Biochemist: The target is an Arm DNA-binding domain-containing protein, with this sequence: MMKTNFSLLFYLKKQKNYIRGNTPIYMRITVDGKRAEIATSRDCNPSRWSKRSSRLIGTKEDVKMLNSYLDQLQSSVYQAHQELVNFGIGITSEAIKCRYLGKMDGSHTLQEIISPFLIKIKVP

The starting minibinder is: SDRVRAFFARLAKRDSRLYNLLLEVMERSPGERERIKGIAAQVDSEEEFERAMREAERVAREFLQ

A model of the two together, with the target as the first chain:
């Protein structure tokens, strides 16, 4: 029961007036009923999407590549969650999102420390 | 502790860059992890929160040098 409070869902974010064409794929982090959404920077045709599996249907190479990409994103979100668990610093959907995005932008954070000409230093 | 959790929840909203910097340091160093959590545990007011942010940042930057 401990993990029933954390879940990750991939879904298609259709516009209200959608008629046809590709739709952006999003992922949603839910913790204790609170949601945080992240764009995957990918889209697909809804006819190729399975709500049941939260993945694309089919065996073509582009489908396999996209599903593999979504698997990688899922792994990264799960890793961010595990870090928060290990640190004992509290787990919320926004904290997981914040950490996930920060790991994606990790070189930018280090660049701010190592390279003074790129850093905006906040001092009292 | 409740103060530590409150500090990091507040920090994630206030300054996501510092939040991630601290977590990166905490992942790399158990010693710095406890030091940073100790700083967070002392926070009971807005003035203390601001001071703790600056001190935690200083600790993290020193570790990464």
């Amino acid at each position: 029961m401990m993990k029933t409070n954390f879940s990750l869902l991939f879904y298609l974010k259709k516009q209200k007036n959608y008629i046809r064409g590709n739709t952006p794929i999003y992922m949603r982090i839910t913790v204790d009923g609170k949601r945080a959404e992240i764009a995957t920077s990918r889209d697909c045709n809804p006819s190729r999407w399975s709500k049941r599996s939260s993945r694309l249907i089919g065996t073509k190479e582009d489908v396999k590549m996209l599903n593999s990409y979504l698997d990688q994103l899922q792994s990264s979100v799960y890793q961010a969650h595990q870090e928060l668990v290990n640190f004992g610093i509290g787990i919320t959907s926004e904290a997981i999102k914040c950490r996930y995005l920060g790991k994606m932008d990790g070189s930018h954070t280090l660049q701010e420390i190592i390279s003074p000409f790129l850093i905006k230093i906040k001092v009292p | 502790s409740d103060r530590v959790r409150a500090f990091f929840a507040r920090l994630a909203k206030r300054d996501s860059r510092l939040y991630n910097l601290l977590l990166e340091v905490m992942e790399r160093s158990p010693g710095e992890r406890e030091r940073i959590k100790g700083i967070a545990a002392q926070v009971d007011s807005e003035e203390e929160f601001e001071r703790a942010m600056r001190e935690a940042e200083r600790v993290a930057r020193e570790f990464l040098q």

Structural biologist: Every structure and binding outcome here comes from computation, not from experiment.

Biochemist: With the starting design as our template, how does the F8→Y mutant bind by comparison?

Structural biologist: It is predicted to bind more weakly. Either ring, in the binder's first helix, rests against target I89. Binder S16 and Y19 gain contacts, but L23 leaves target I89, E24 loses its salt bridge to target R99, and K37 loses its hydrogen bond to the backbone of target F87. The added hydroxyl may unsettle this nonpolar patch.

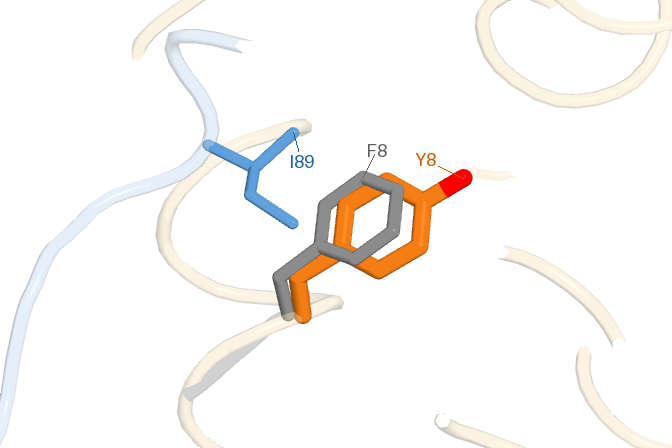
F8→Y beside target I89, with the old side chain gray, the new one orange and target residues blue. Throughout, dashed lines are the polar contacts of just the one model drawn; the description keeps to bonds found in a majority of the models.

Biochemist: Is L23→F a stronger binder, a weaker binder, or no change?

Structural biologist: A weaker binder, as modelled. Leucine, in helix 2, fits against target F87, I89 and R99. Phenylalanine trades I89 for target L84, and the polar links from binder E24 and K37 disappear. The larger ring probably shifts how the helix sits.

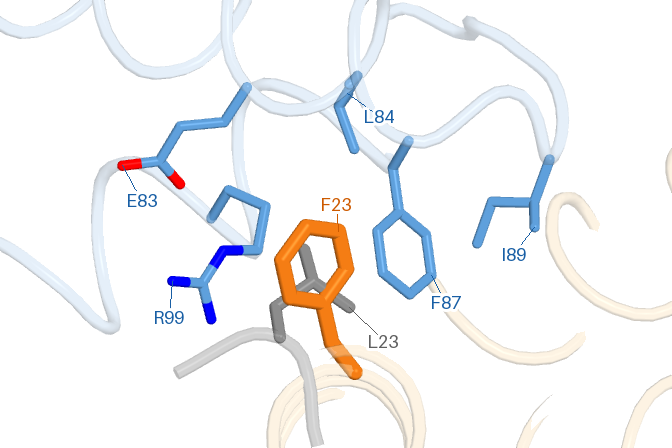
L23→F among target E83, L84, F87, I89 and R99.

Biochemist: Verdict on R61→E?

Structural biologist: Detrimental in the prediction. Neither residue at this helix 4 position keeps in touch with the target, and the only new contact is binder A12 against target C98. The contacts don't explain the loss.

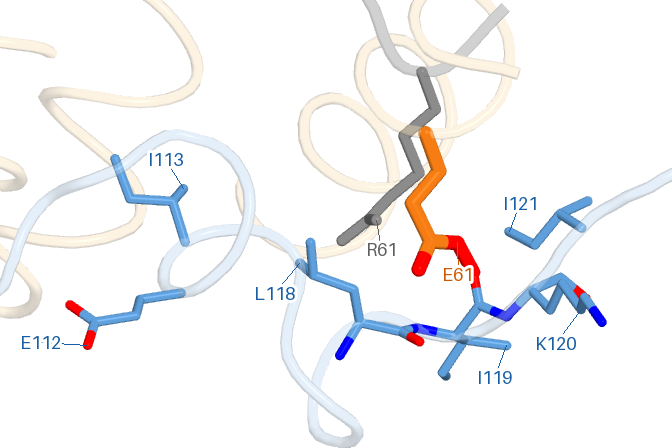
R61→E with target E112, I113 and L118 through I121.

Biochemist: How does E24→K compare with the template?

Structural biologist: Its computed binding is weaker. The glutamate in helix 2 pairs with target R99, whereas lysine finds no lasting partner, and binder N20 also loses its hydrogen bond to R99. A positive charge seems poorly suited beside that arginine.

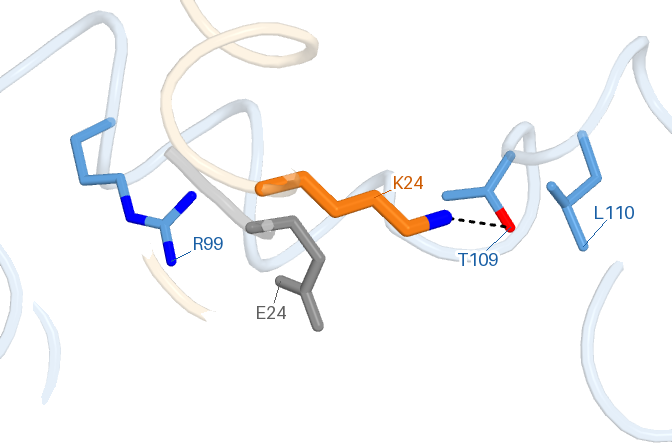
E24→K with target R99, T109 and L110.

Biochemist: Where does R17→K/K37→R fall: stronger, weaker or unchanged?

Structural biologist: Weaker, by prediction. In the template, R17 in helix 2 only grazes target H108, while K37 in helix 3 hydrogen-bonds to the backbone of target F87. Both mutations preserve charge, yet the mutant cannot be placed reliably on the target. Neither can be blamed individually.

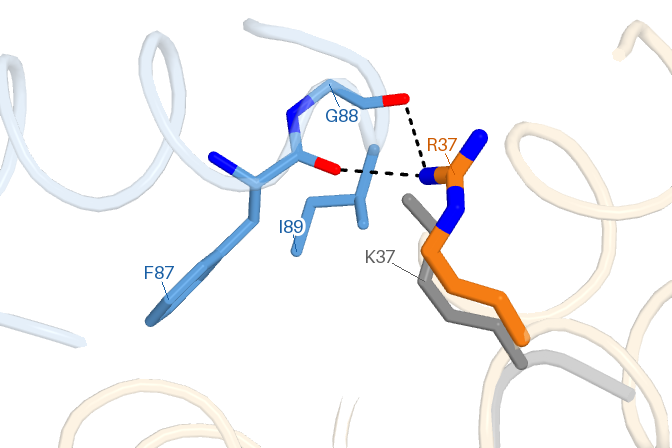
K37→R beside target F87, G88 and I89.

Biochemist: What is the verdict on R33→N?

Structural biologist: Predicted to be strongly detrimental. R33 in helix 3 lies against target F87, and the mutant has no trustworthy bound arrangement. Arginine's long side chain can cover an aromatic ring, and asparagine is plausibly too short to do so.

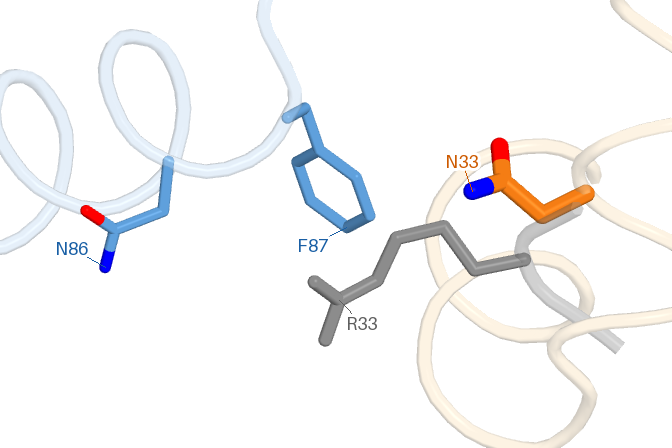
R33→N near target N86 and F87.

Biochemist: Describe how N20→S binds relative to the template.

Structural biologist: It is expected to bind less tightly. N20, in helix 2, hydrogen-bonds to the backbone of target C98 and to R99, which it also leans against. Serine may not reach those partners, though the mutant's position is too uncertain to tell.

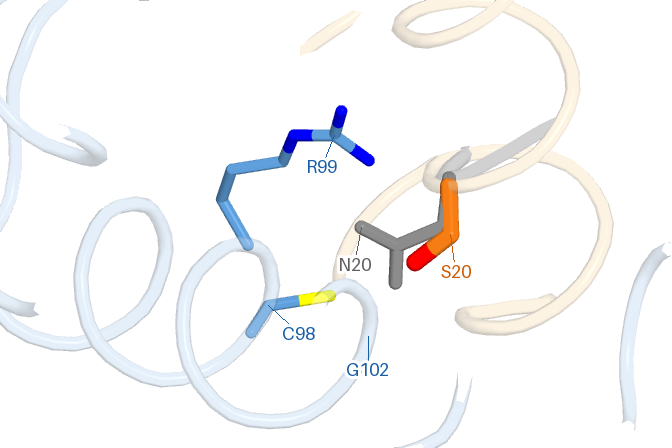
N20→S laid onto the earlier design's pose, with target C98, R99 and G102.

Biochemist: And N20→L: stronger, weaker or no change?

Structural biologist: Weaker in the model. Leucine touches target C98, G102 and I113, and binder V4, Y19 and L21 pick up contacts too. But the asparagine's hydrogen bonds go, along with the salt bridge from binder E24 to target R99. Extra packing apparently doesn't repay those polar interactions.

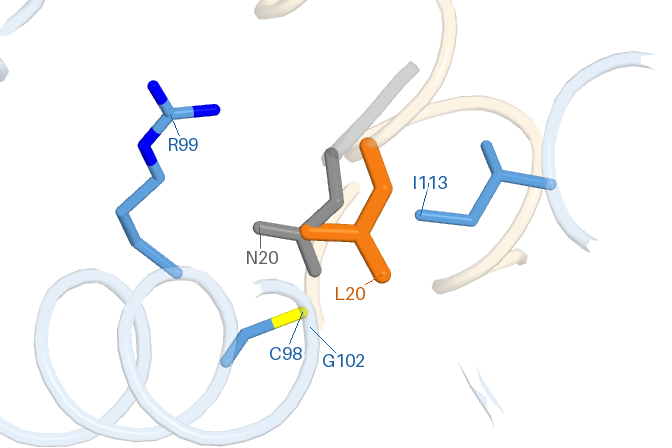
N20→L with target C98, R99, G102 and I113.

Biochemist: Your verdict on F8→M?

Structural biologist: Very harmful to predicted binding. Where F8 meets target I89 in the template, the mutant offers no dependable complex to inspect. Since tyrosine also falls short, I infer that this site prefers a rigid, wholly nonpolar ring.

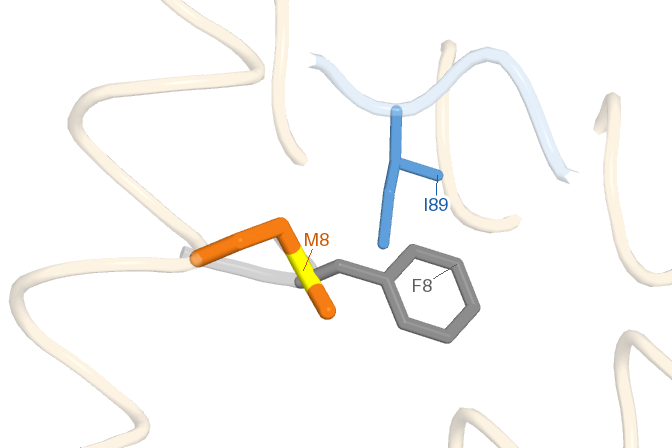
F8→M next to target I89.

Biochemist: How does A6→S/N20→P fare against the template?

Structural biologist: It is predicted to bind far more weakly, with no well-defined placement. Binder A6, in helix 1, has no regular target partner, while N20 bonds to target C98 and R99. Proline cannot make those side-chain bonds and may distort helix 2, making it the likelier culprit, but the pair doesn't isolate it.

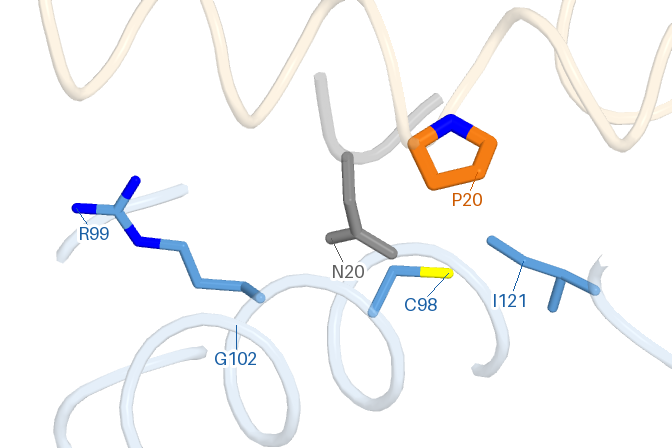
N20→P with target C98, R99, G102 and I121.

Biochemist: Which bin for L23→I: stronger, weaker or unchanged?

Structural biologist: Much weaker, as computed. The leucine's fit against target F87, I89 and R99 gives way to an unresolved binding mode. Isoleucine is just as greasy but branches nearer the backbone. Together with the phenylalanine mutant, this suggests that shape matters here as well as hydrophobicity.

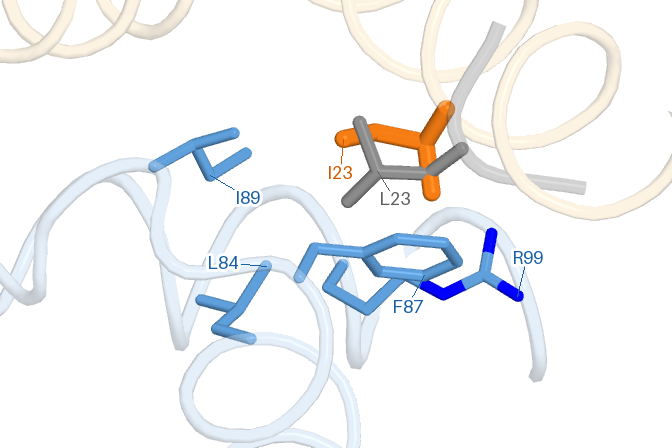
L23→I among target L84, F87, I89 and R99.

Biochemist: Verdict on R5→H/S16→P?

Structural biologist: Strongly beneficial in the prediction, so this becomes the template. Histidine in helix 1 retains arginine's packing against target I89 and G90 and adds a hydrogen bond to the backbone of G88 in the same loop. Proline in helix 2, like serine, only brushes target C98. Binder V4 and K37 now rest on target I89, and binder A12 on target C98. Histidine may fit the loop more closely, and proline may stiffen the local backbone, but their contributions can't be separated.

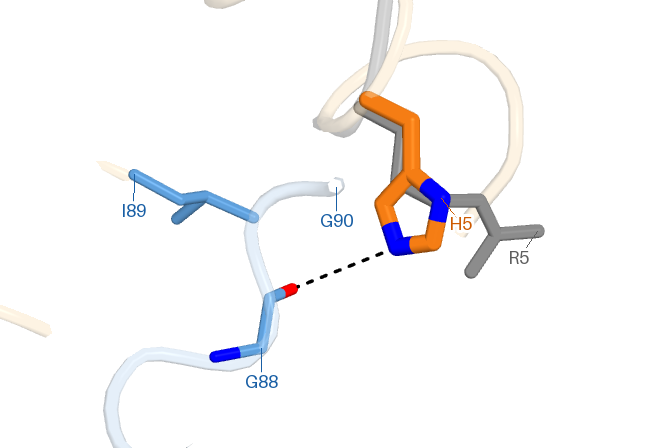
R5→H beside target G88, I89 and G90.

Biochemist: How does P16→M bind compared with this new template?

Structural biologist: More weakly, according to the model. Methionine reaches target C98 and L101, where proline hardly makes contact, and binder Y19 gains target A95. Those additions don't account for the decline; perhaps proline's backbone restraint is worth more.

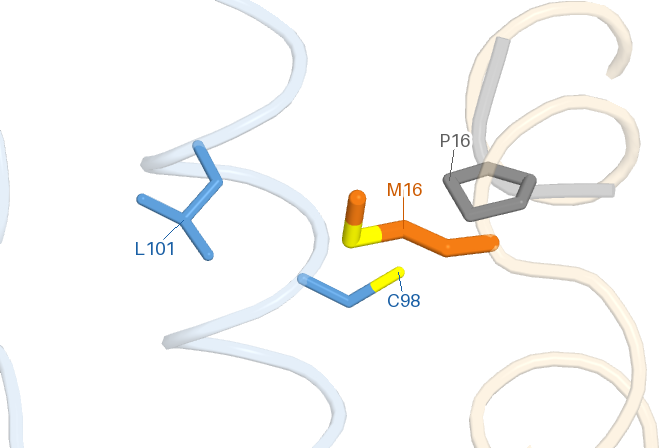
P16→M with target C98 and L101.

Biochemist: Is N20→R/L23→Y stronger, weaker or the same?

Structural biologist: Far weaker by prediction, and without a credible bound position. The mutations replace both the asparagine that bonds to target C98 and R99 and the leucine nestled against target F87, I89 and R99. Two bulkier residues may crowd this face of helix 2, though each one's share is unknown.

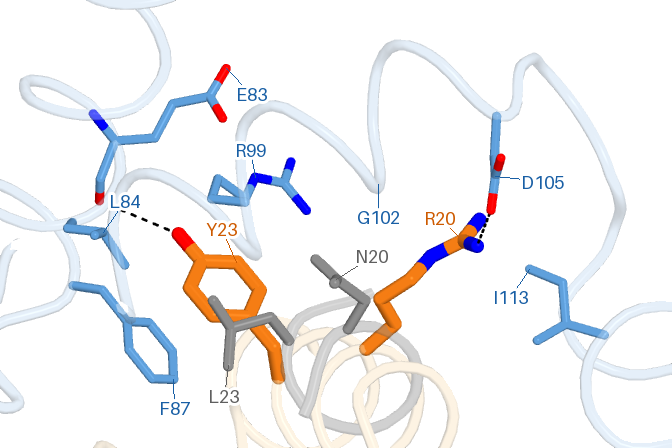
N20→R/L23→Y with target residues including L84, F87, R99 and G102.

Biochemist: What is the call on Y19→R/E27→A?

Structural biologist: Severely detrimental, as modelled. In the template's helix 2, Y19 covers target C98, while E27 touches target F87 and forms a salt bridge with R99, despite the like charge of target E83 nearby. The mutant's placement is unclear. Losing the ring, losing the acid or adding positive charge near R99 could each contribute.

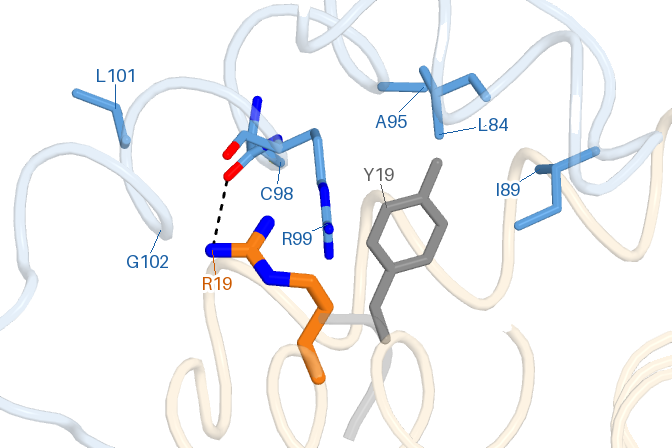
Y19→R with target residues including I89, A95, C98 and R99.

Biochemist: Describe the binding of L21→Y against that of the template.

Structural biologist: It is expected to be weaker. L21 in helix 2 has no persistent target contact, whereas tyrosine reaches target L110 and I114. That added packing leaves the loss unexplained.

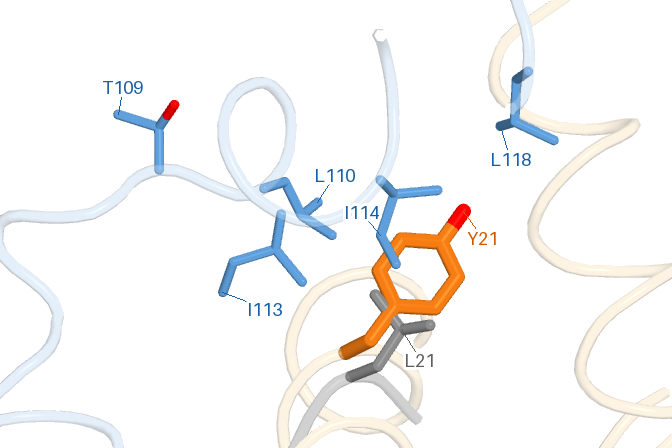
L21→Y with target T109, L110, I113, I114 and L118.

Biochemist: Sort E24→D for me: stronger, weaker or no change?

Structural biologist: A stronger predicted binder, and it is carried forward as the template. Aspartate keeps the salt bridge to target R99. Binder N20 gains a backbone hydrogen bond to R99, while binder E27 comes off target F87. Given the lysine result, negative charge seems useful here, and the shorter acid may let helix 2 settle closer to the arginine.

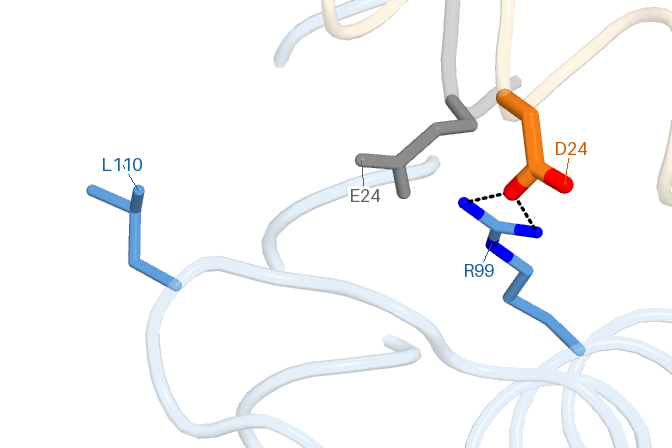
E24→D with target R99 and L110.

Biochemist: Verdict on K13→D?

Structural biologist: About neutral in the prediction, so the template keeps K13. This helix 1 lysine only skims target E94, and aspartate makes no sustained contact. The position is probably too peripheral for the charge reversal to matter.

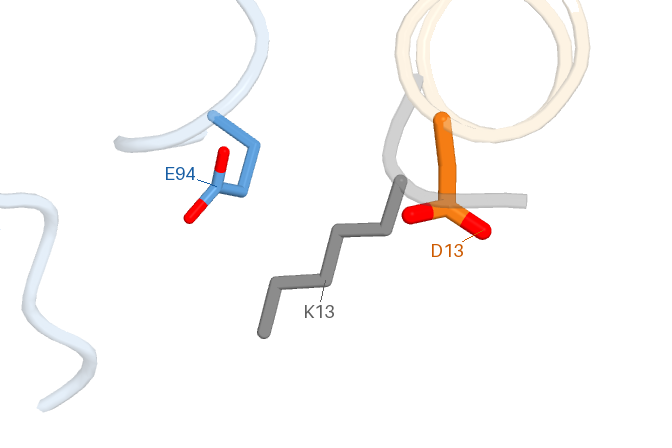
K13→D near target E94.

Biochemist: How does A12→N bind relative to the template?

Structural biologist: It is predicted to bind about equally well, and alanine stays. A12 in helix 1 sits against target A95 and C98, while asparagine retains only C98. The site appears to tolerate a somewhat larger, polar residue without profiting from it.

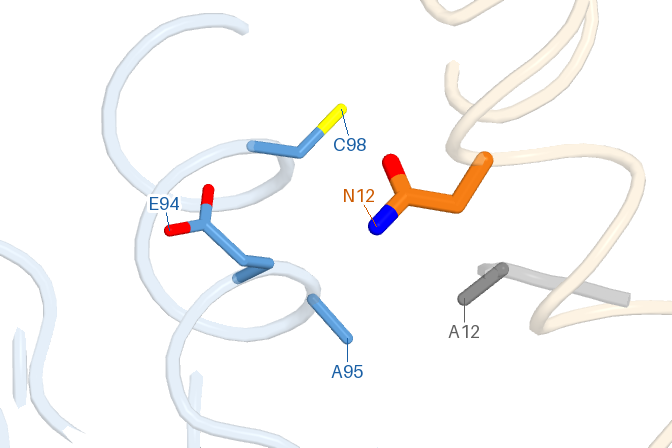
A12→N with target E94, A95 and C98.

Biochemist: Which design comes out best overall?

Structural biologist: The one carrying R5→H/S16→P/E24→D, with a confidently modelled interface and far better predicted binding than the start. Its sequence is: SDRVHAFFARLAKRDPRLYNLLLDVMERSPGERERIKGIAAQVDSEEEFERAMREAERVAREFLQ

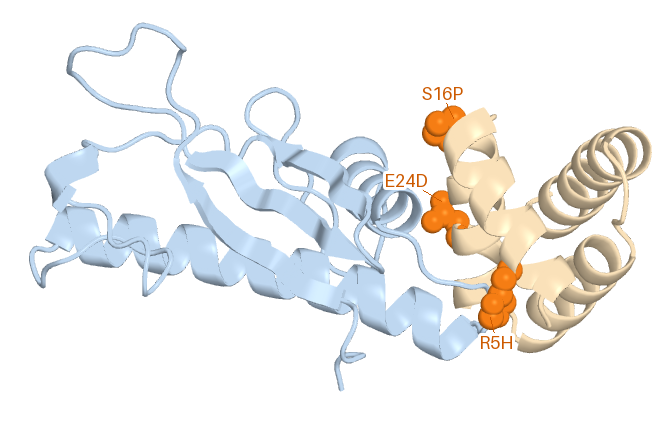
The whole final complex, with the target pale blue, the binder pale orange and side chains that differ from the start as orange spheres.

Biochemist: So what does this target want from a binder?

Structural biologist: The predictions favor close packing around target F87 and the loop containing I89 and G90. Binder V4, H5, F8 and K37 gather around I89, M26 and R33 lie against F87, and L23 spans both. K37 also hydrogen-bonds to the F87 backbone. Among the residues tried, phenylalanine suits position 8, leucine 23 and the long arginine 33. H5 and P16 are favored as a pair, although the histidine's bond to target G88 doesn't persist in the final model.

They also favor a polar network around target C98 and R99. Binder N20 supplies hydrogen bonds, D24 and E27 pair with R99, and E27 also reaches target K103. Alongside, binder A12 and Y19 cover C98. That argues for asparagine at 20 and a short acid at 24; the case for a ring at 19 and an acid at 27 is less certain, since they are only changed together.

Biochemist: And what should a designer avoid?

Structural biologist: The predictions disfavor a positive charge at binder position 24, replacing N20, shortening R33, and reshaping F8 or L23, even conservatively. Positions outside the interface aren't automatically free to change, as R61→E shows. Nor is extra contact a goal in itself: leucine at 20, methionine at 16 and tyrosine at 21 all reach new parts of the target, yet all lower predicted binding.